A lone tryptophan stands out on this largely helical site, among small hydrophobic side chains and several glutamates. The target is a TipAS antibiotic-recognition domain-containing protein, and the binder is a two-helix miniprotein of 68 residues. All structures and binding effects here are predicted by computation, not measured.

Target sequence: MVRPEAGTAALEHEIMAERASSLNAAEARVKKAVAGLASGADRQHWLEEARQAVWAYFVQRELIGFRRHHEVIQDLNIPSEVLAGLGASPAKGK

Starting binder: NREILLRLIIKRRRLMEEQFEKLVRRIIRFIRRNAPDDEELRREIERKIEEIREEAEENFLRFLRRLQ

Modelled complex:
């Protein structure tokens, strides 16, 4: 007979899967924006998008317990120009 | 600058709430697919959802303390 602990384990697995799915989506947004910025076209659009995507990604990482972002900055080749502008959203400055 | 800080606090709160809602919807979908008539599991899930809510609030308060 399955005990409540076994049902709890399945629930924990679903929670972990949702968190991974959300992080993967946020990471994909960062990858697209960084690639857009590297293309050299529509620079202001991609710079703003990259800053917003990276900010949201870091917040989502922090919500699930990550405290440092150095490894993902290196792995995703996030430019220092993007990092320098985190928190300074032009759309929110109004 | 106080206005920029308030906007960051609000944006972070909204993102936290969005992620919590996504999680709850996934949990409900999981119940409907796998154990729709298991009342004991439903009660356990309600307790777990409340635990996750409390953890999210603690995370937010920790963020606020870092701003000081």
């Amino acid at each position: 007979m399955v005990r409540p602990e076994a049902g709890t384990a399945a629930l924990e697995h679903e929670i972990m899967a949702e968190r991974a799915s959300s992080l993967n989506a946020a990471e994909a947004r960062v990858k697209k924006a960084v690639a857009g910025l590297a293309s050299g076209a529509d620079r202001q659009h991609w710079l703003e998008e990259a800053r917003q995507a990276v900010w949201a990604y870091f917040v989502q990482r922090e919500l699930i317990g990550f405290r440092r972002h150095h490894e993902v900055i290196q792995d995703l080749n996030i430019p220092s120009e993007v990092l320098a502008g985190l928190g300074a959203s032009p759309a929110k400055g109004k | 600058n106080r206005e920029i800080l308030l906007r960051l606090i609000i944006k972070r709160r909204r993102l936290m709430e969005e992620q919590f809602e996504k999680l709850v919807r996934r949990i409900i979908r999981f119940i409907r697919r796998n154990a729709p008539d298991d009342e004991e599991l439903r009660r356990e899930i309600e307790r777990k959802i409340e635990e996750i809510r409390e953890e999210a609030e603690e995370n937010f308060l920790r963020f606020l303390r870092r701003l000081q």

Every swap is made in the binder, and each mutant is compared with the incumbent, the best design so far.

With tyrosine in place of Lys22 and methionine in place of Glu40, the predicted binding outlook is strongly negative. Lys22 only grazes target Glu18 and Ser22, while Glu40 rests on target Pro4. The mutant has no reliable placement, and those modest contacts hardly explain why.

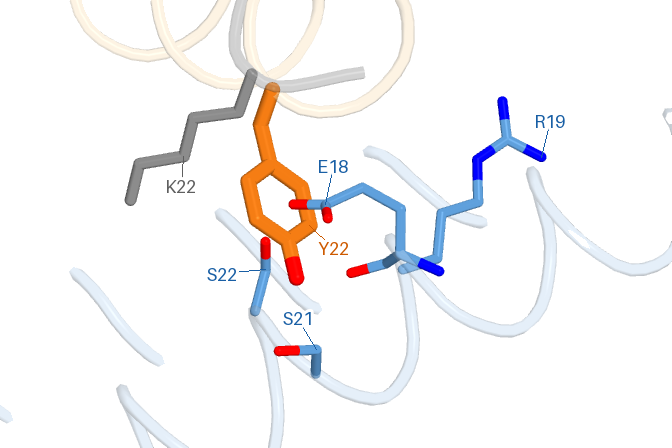
Tyrosine in place of Lys22, overlaid on the earlier pose near target Glu18 and Ser22, with the old side chain gray, the new orange and target residues blue. Dashes in these pictures mark polar contacts in a single prediction; the text goes by what most predictions agree on, which may be fewer bonds.

In the mutant with glutamate in place of Ile4, leucine in place of Gln19 and arginine in place of Lys22, the predicted bond with the target is stronger. Leu19 gives up hydrogen bonds to target Ser22 and Gln60 but still packs against Gln60. Arg22 settles against target Glu18, a suitable partner for its charge, and Glu4 just brushes a loop. Binder Lys11 gains hydrogen bonds to target Gln52 and the Gly87 backbone. All three swaps carry forward and share the credit.

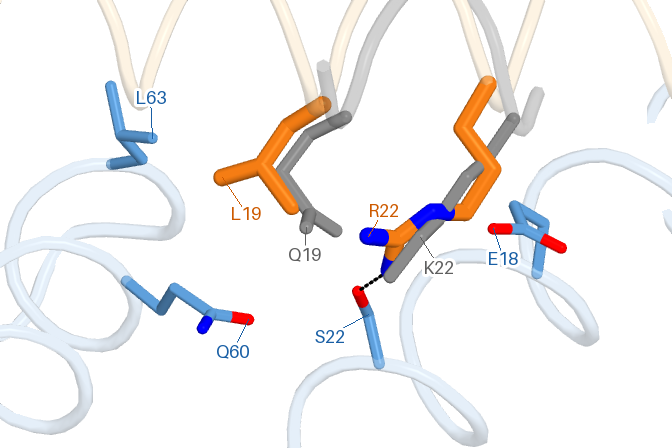
Leucine in place of Gln19 and arginine in place of Lys22, with target Glu18, Ser22, Gln60 and Leu63.

When the incumbent takes isoleucine in place of Leu23, leucine in place of Lys48 and serine in place of Asn59, predicted binding declines sharply. The original residues cover target Ile15, form a salt bridge with target Glu12 and hydrogen-bond to the target's Glu62 backbone, respectively. No dependable pose emerges to identify a culprit.

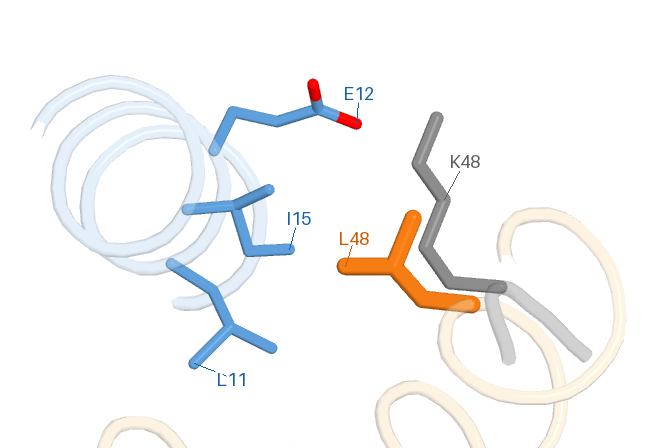
Leucine in place of Lys48, with target Leu11, Glu12 and Ile15.

For tryptophan in place of Leu8 and isoleucine in place of Leu15, the computed outlook is far worse. Leu8 lies against target Gly87, and Leu15 against target Trp55, Ala56 and Val59. Extra bulk or altered branching may spoil these fits, though the mutant's placement is too uncertain to tell.

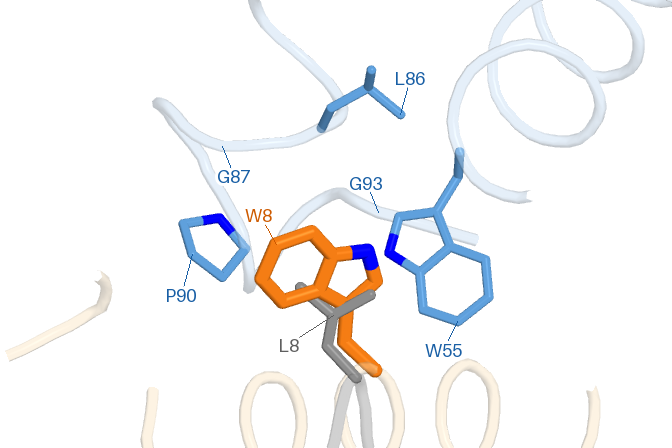
Tryptophan in place of Leu8, with target Trp55, Leu86 and Gly87.

With isoleucine in place of Leu23 and valine in place of Ile52, the modelled bond is stronger. Ile23 keeps leucine's contacts with target Ile15 and Glu18, while the shorter Val52 only skims Ile15. Elsewhere, binder Leu8 reaches target Trp55, Leu19 shifts from target Gln60 to Leu63, and Lys11 loses its backbone hydrogen bond. The gain may come from the binder reseating as a whole. Both swaps stay.

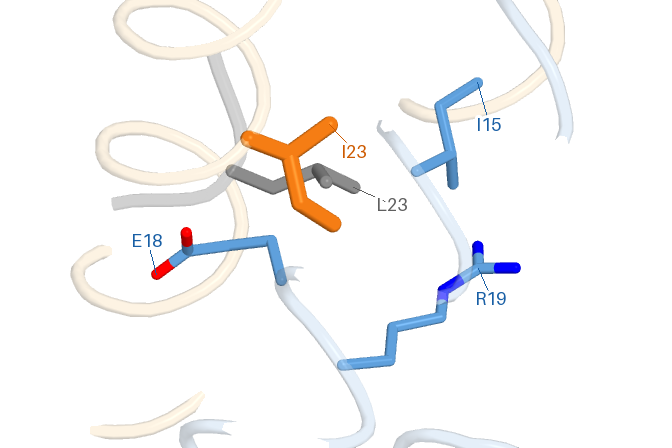
Isoleucine in place of Leu23, with target Ile15, Glu18 and Arg19.

When leucine in place of Ile23, isoleucine in place of Val52 and threonine in place of Asn59 go in together, predicted binding declines. The two reversions accompany a return toward the earlier contacts, with binder Leu8 leaving target Trp55. Thr59 packs against target Glu62 and Leu63 but lacks asparagine's backbone hydrogen bond. Either loss could matter.

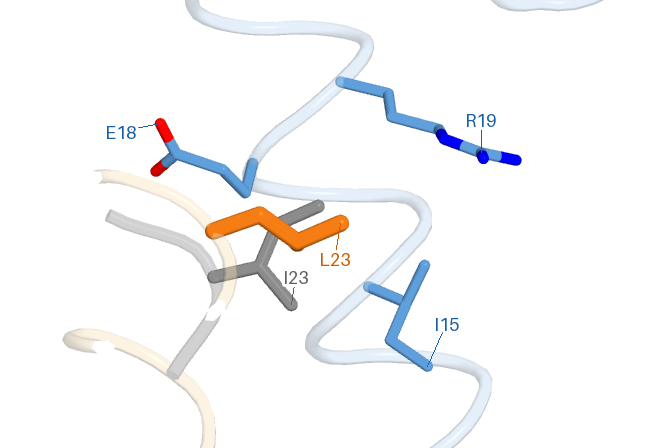
Leucine in place of Ile23, with target Ile15, Glu18 and Arg19.

For phenylalanine in place of Met16, valine in place of Ile27 and isoleucine in place of Phe30, the predicted outlook is strongly negative. Met16 covers target Leu63, Ile27 covers target Leu11 and Ile15, and Phe30 lies over target Ala10 and Glu14. Reshaping so much packing at once may be why no convincing pose remains.

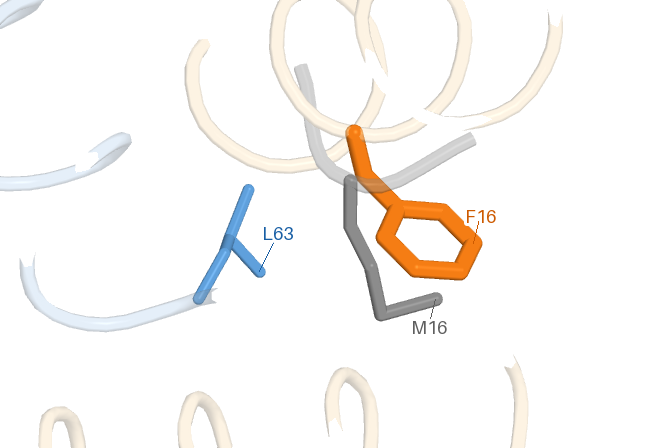
Phenylalanine in place of Met16, beside target Leu63.

In the mutant with tyrosine in place of Arg12 and valine in place of Ile27, the computed bond is much weaker. Tyr12 spreads over target Trp55, Val59 and Leu63, but nothing replaces arginine's salt bridge to target Glu62. Val27 keeps target Leu11 and loses Ile15. New packing elsewhere apparently cannot compensate.

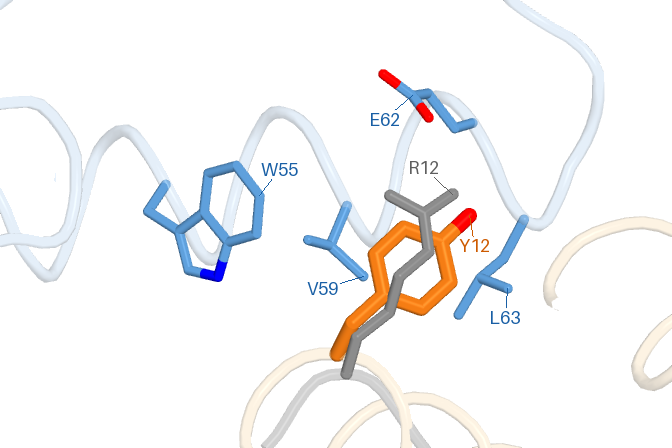
Tyrosine in place of Arg12, with target Trp55, Val59, Glu62 and Leu63.

When the incumbent takes tyrosine in place of Arg12, phenylalanine in place of Ile45 and serine in place of Asn59, predicted binding improves. This time Tyr12 both packs against target Trp55 and Val59 and hydrogen-bonds to Glu62. Ser59 preserves the hydrogen bond to that glutamate's backbone and touches target Leu63. Phe45 only grazes target Leu11, but binder Leu41 and Glu44 gain packing nearby. All three swaps are kept. Tyrosine's differing fortunes suggest that its companions matter, perhaps including the intact Ile27.

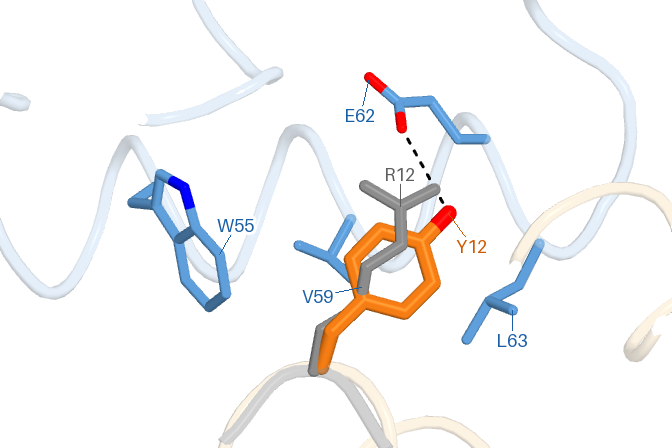
Tyrosine in place of Arg12, with target Trp55, Val59, Glu62 and Leu63.

With histidine in place of Arg22, alanine in place of Lys48 and proline in place of Leu67, the modelled outlook is far worse, with no trustworthy pose. Arg22 and Lys48 form salt bridges with target Glu18 and Glu12, which neither replacement is likely to sustain. Leu67 has no steady contact, though proline could fray its helix.

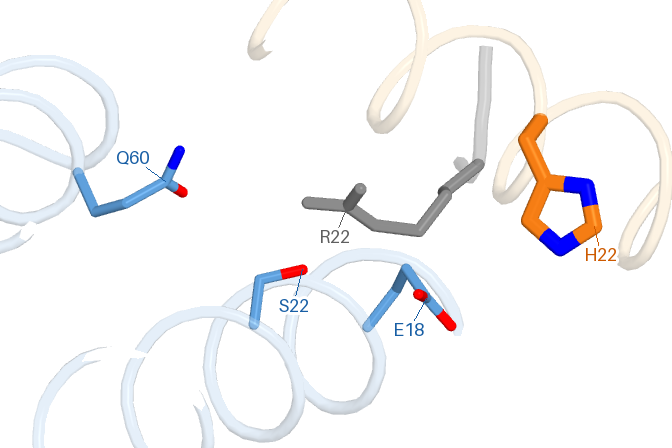
Histidine in place of Arg22, overlaid on the earlier pose near target Glu18, Ser22 and Gln60.

In the mutant with phenylalanine in place of Tyr12, valine in place of Ala56 and phenylalanine in place of Arg66, the predicted bond is much weaker. Phe12 retains the ring packing, and Val56 gains contact with target Leu63. However, target Glu62 loses both the tyrosine's hydrogen bond and the arginine's salt bridge, while Phe66 finds no steady partner. Leaving that carboxylate unpaired is a plausible cause.

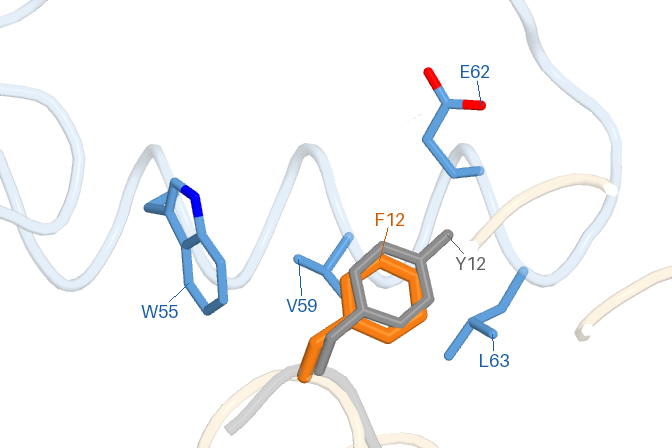
Phenylalanine in place of Tyr12, with target Trp55, Val59, Glu62 and Leu63.

When leucine in place of Tyr12, tryptophan in place of Met16 and leucine in place of Asp38 are introduced, predicted binding falls steeply and the pose becomes uncertain. Leucine cannot supply tyrosine's hydrogen bond to target Glu62, and tryptophan may crowd target Leu63, where methionine packs. Asp38 sits in the binder's loop without a steady target contact.

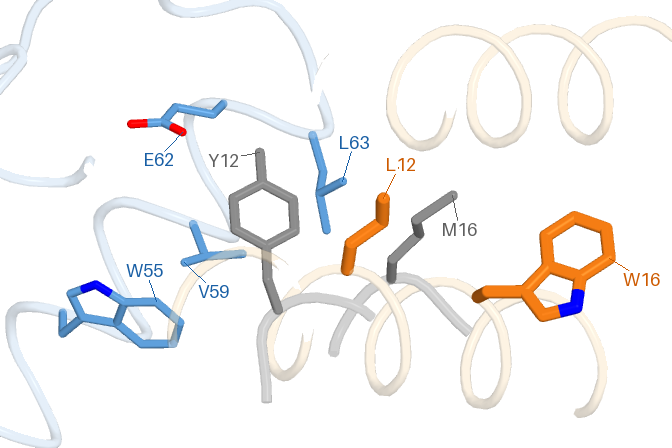
Leucine in place of Tyr12 and tryptophan in place of Met16, overlaid on the earlier pose near target Trp55, Val59, Glu62 and Leu63.

For tyrosine in place of Phe30 and leucine in place of Lys48, the predicted outlook is about neutral. Tyr30 keeps target Ala10 and Glu14 and adds Leu11. Leu48 trades the salt bridge to target Glu12 for wider packing over Leu11 and Ile15, while binder Glu44 loses its packing. Gains and losses seem to cancel, and the incumbent stays.

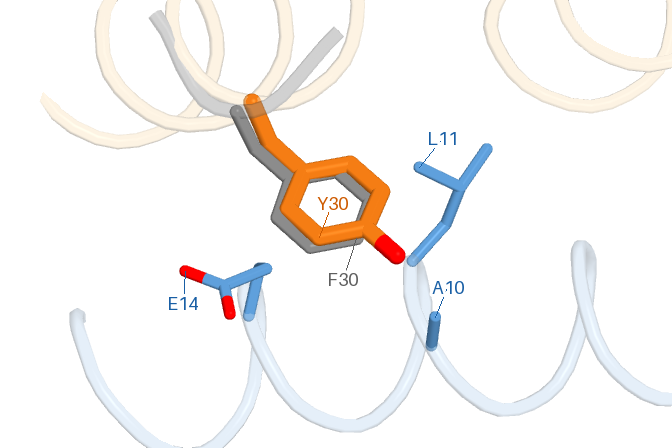
Tyrosine in place of Phe30, with target Ala10, Leu11 and Glu14.

With tyrosine in place of Leu15 and asparagine in place of Asp37, the computed bond is much weaker, and no placement is credible. Asp37 is a loop residue with no steady target contact, so suspicion falls on the ring, which may not fit where leucine meets target Ala56 and Val59.

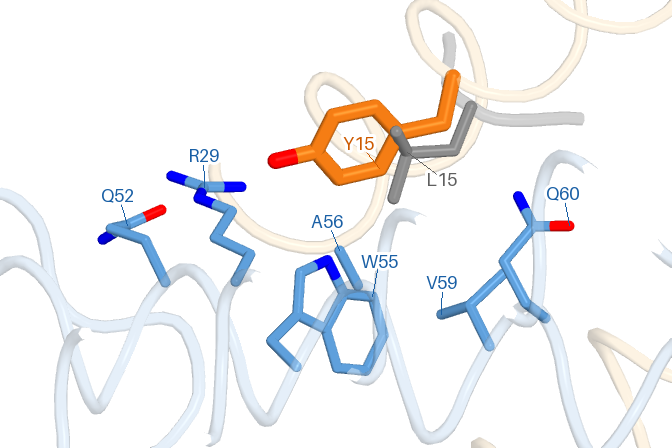
Tyrosine in place of Leu15, with target Trp55, Ala56, Val59 and Gln60.

When the incumbent takes histidine in place of Leu8, aspartate in place of Arg26 and isoleucine in place of Leu41, predicted binding declines sharply, leaving no reliable pose. Arg26 bridges target Glu14 and Glu18, which would probably repel aspartate. The other swaps may disturb packing against target Trp55, Gly7 and Leu11.

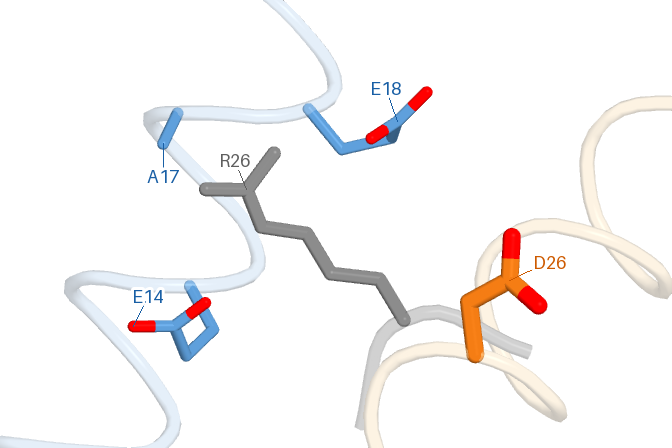
Aspartate in place of Arg26, overlaid on the earlier pose near target Glu14, Ala17 and Glu18.

For serine in place of Leu8, glutamate in place of Val52 and tryptophan in place of Arg66, the modelled outlook is strongly negative. Ser8 exchanges packing against target Trp55 for a hydrogen bond to the Gly87 backbone, and Glu52 adds a salt bridge to target Arg19. But target Glu62 loses its salt bridge from binder Arg66 and its hydrogen bonds from binder Tyr12 and Ser59, which likely outweighs those gains.

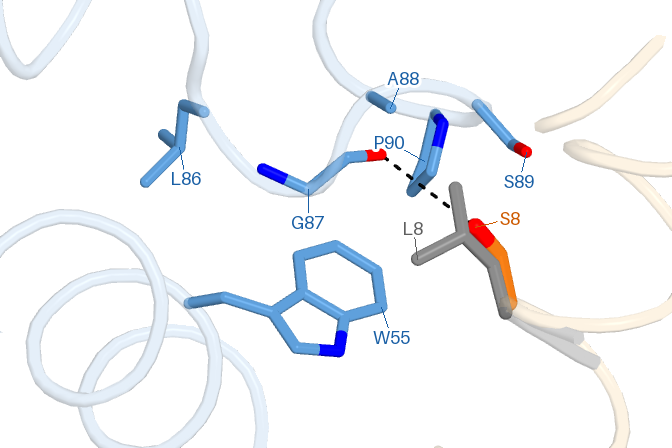
Serine in place of Leu8, with target Trp55, Leu86 and Gly87.

In the mutant with tryptophan in place of Asp37, histidine in place of Lys48 and valine in place of Phe63, the predicted bond is much weaker and the pose unresolved. Phe63 packs against target Trp55, which valine may not reach. Histidine probably forfeits the salt bridge to target Glu12 without offering leucine's packing, and the loop swap's part is unclear.

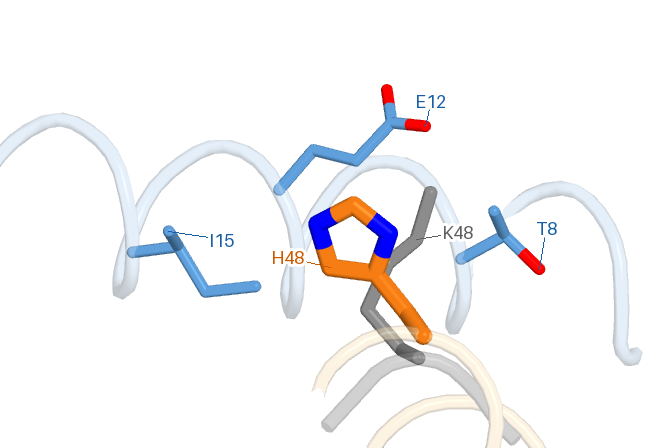
Histidine in place of Lys48, overlaid on the earlier pose near target Thr8, Glu12 and Ile15.

When arginine in place of Leu15 and tyrosine in place of Arg22 are introduced, predicted binding drops heavily, with no dependable placement. The first would put a charge against nonpolar target Ala56 and Val59. The second removes the arginine that pairs with target Glu18 and Ser22. Either could be responsible.

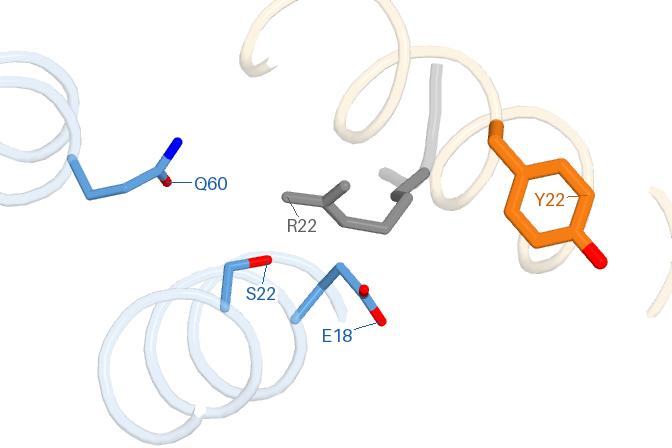
Tyrosine in place of Arg22, overlaid on the earlier pose near target Glu18, Ser22 and Gln60.

The best design overall is the incumbent carrying Glu4, Tyr12, Leu19, Arg22, Ile23, Phe45, Val52 and Ser59. It is predicted to bind far better than the start, with a confidently modelled interface.

Final binder: NREELLRLIIKYRRLMEELFERIVRRIIRFIRRNAPDDEELRREFERKIEEVREEAEESFLRFLRRLQ

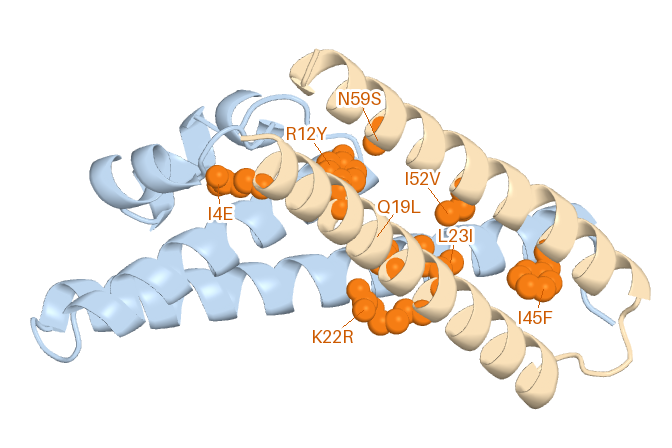
The final complex, with the target pale blue, the binder pale orange and side chains that differ from the start as orange spheres.

The predictions favor fitted hydrophobic packing flanked by partners for the target's glutamates, although the grouped swaps leave individual contributions inferred. Around target Trp55, Ala56, Val59 and Leu63, they favor binder Leu8, Leu15, Met16, Leu19 and Phe63. Along target Ala10, Leu11 and Ile15, they favor Ile23, Ile27, Leu41, Val52 and an aromatic ring at binder position 30. Target Glu62 is best served by binder Tyr12, Ser59 and Arg66, and target Glu14 and Glu18 by binder Arg22 and Arg26. Binder position 48 appears to accept lysine or, alongside Tyr30, leucine.

The predictions argue against large rings at binder positions 8, 15 and 16, shortening binder Ile27, placing an acid opposite target Glu14 and Glu18, and trading the polar partners of target Glu62 for hydrophobic bulk.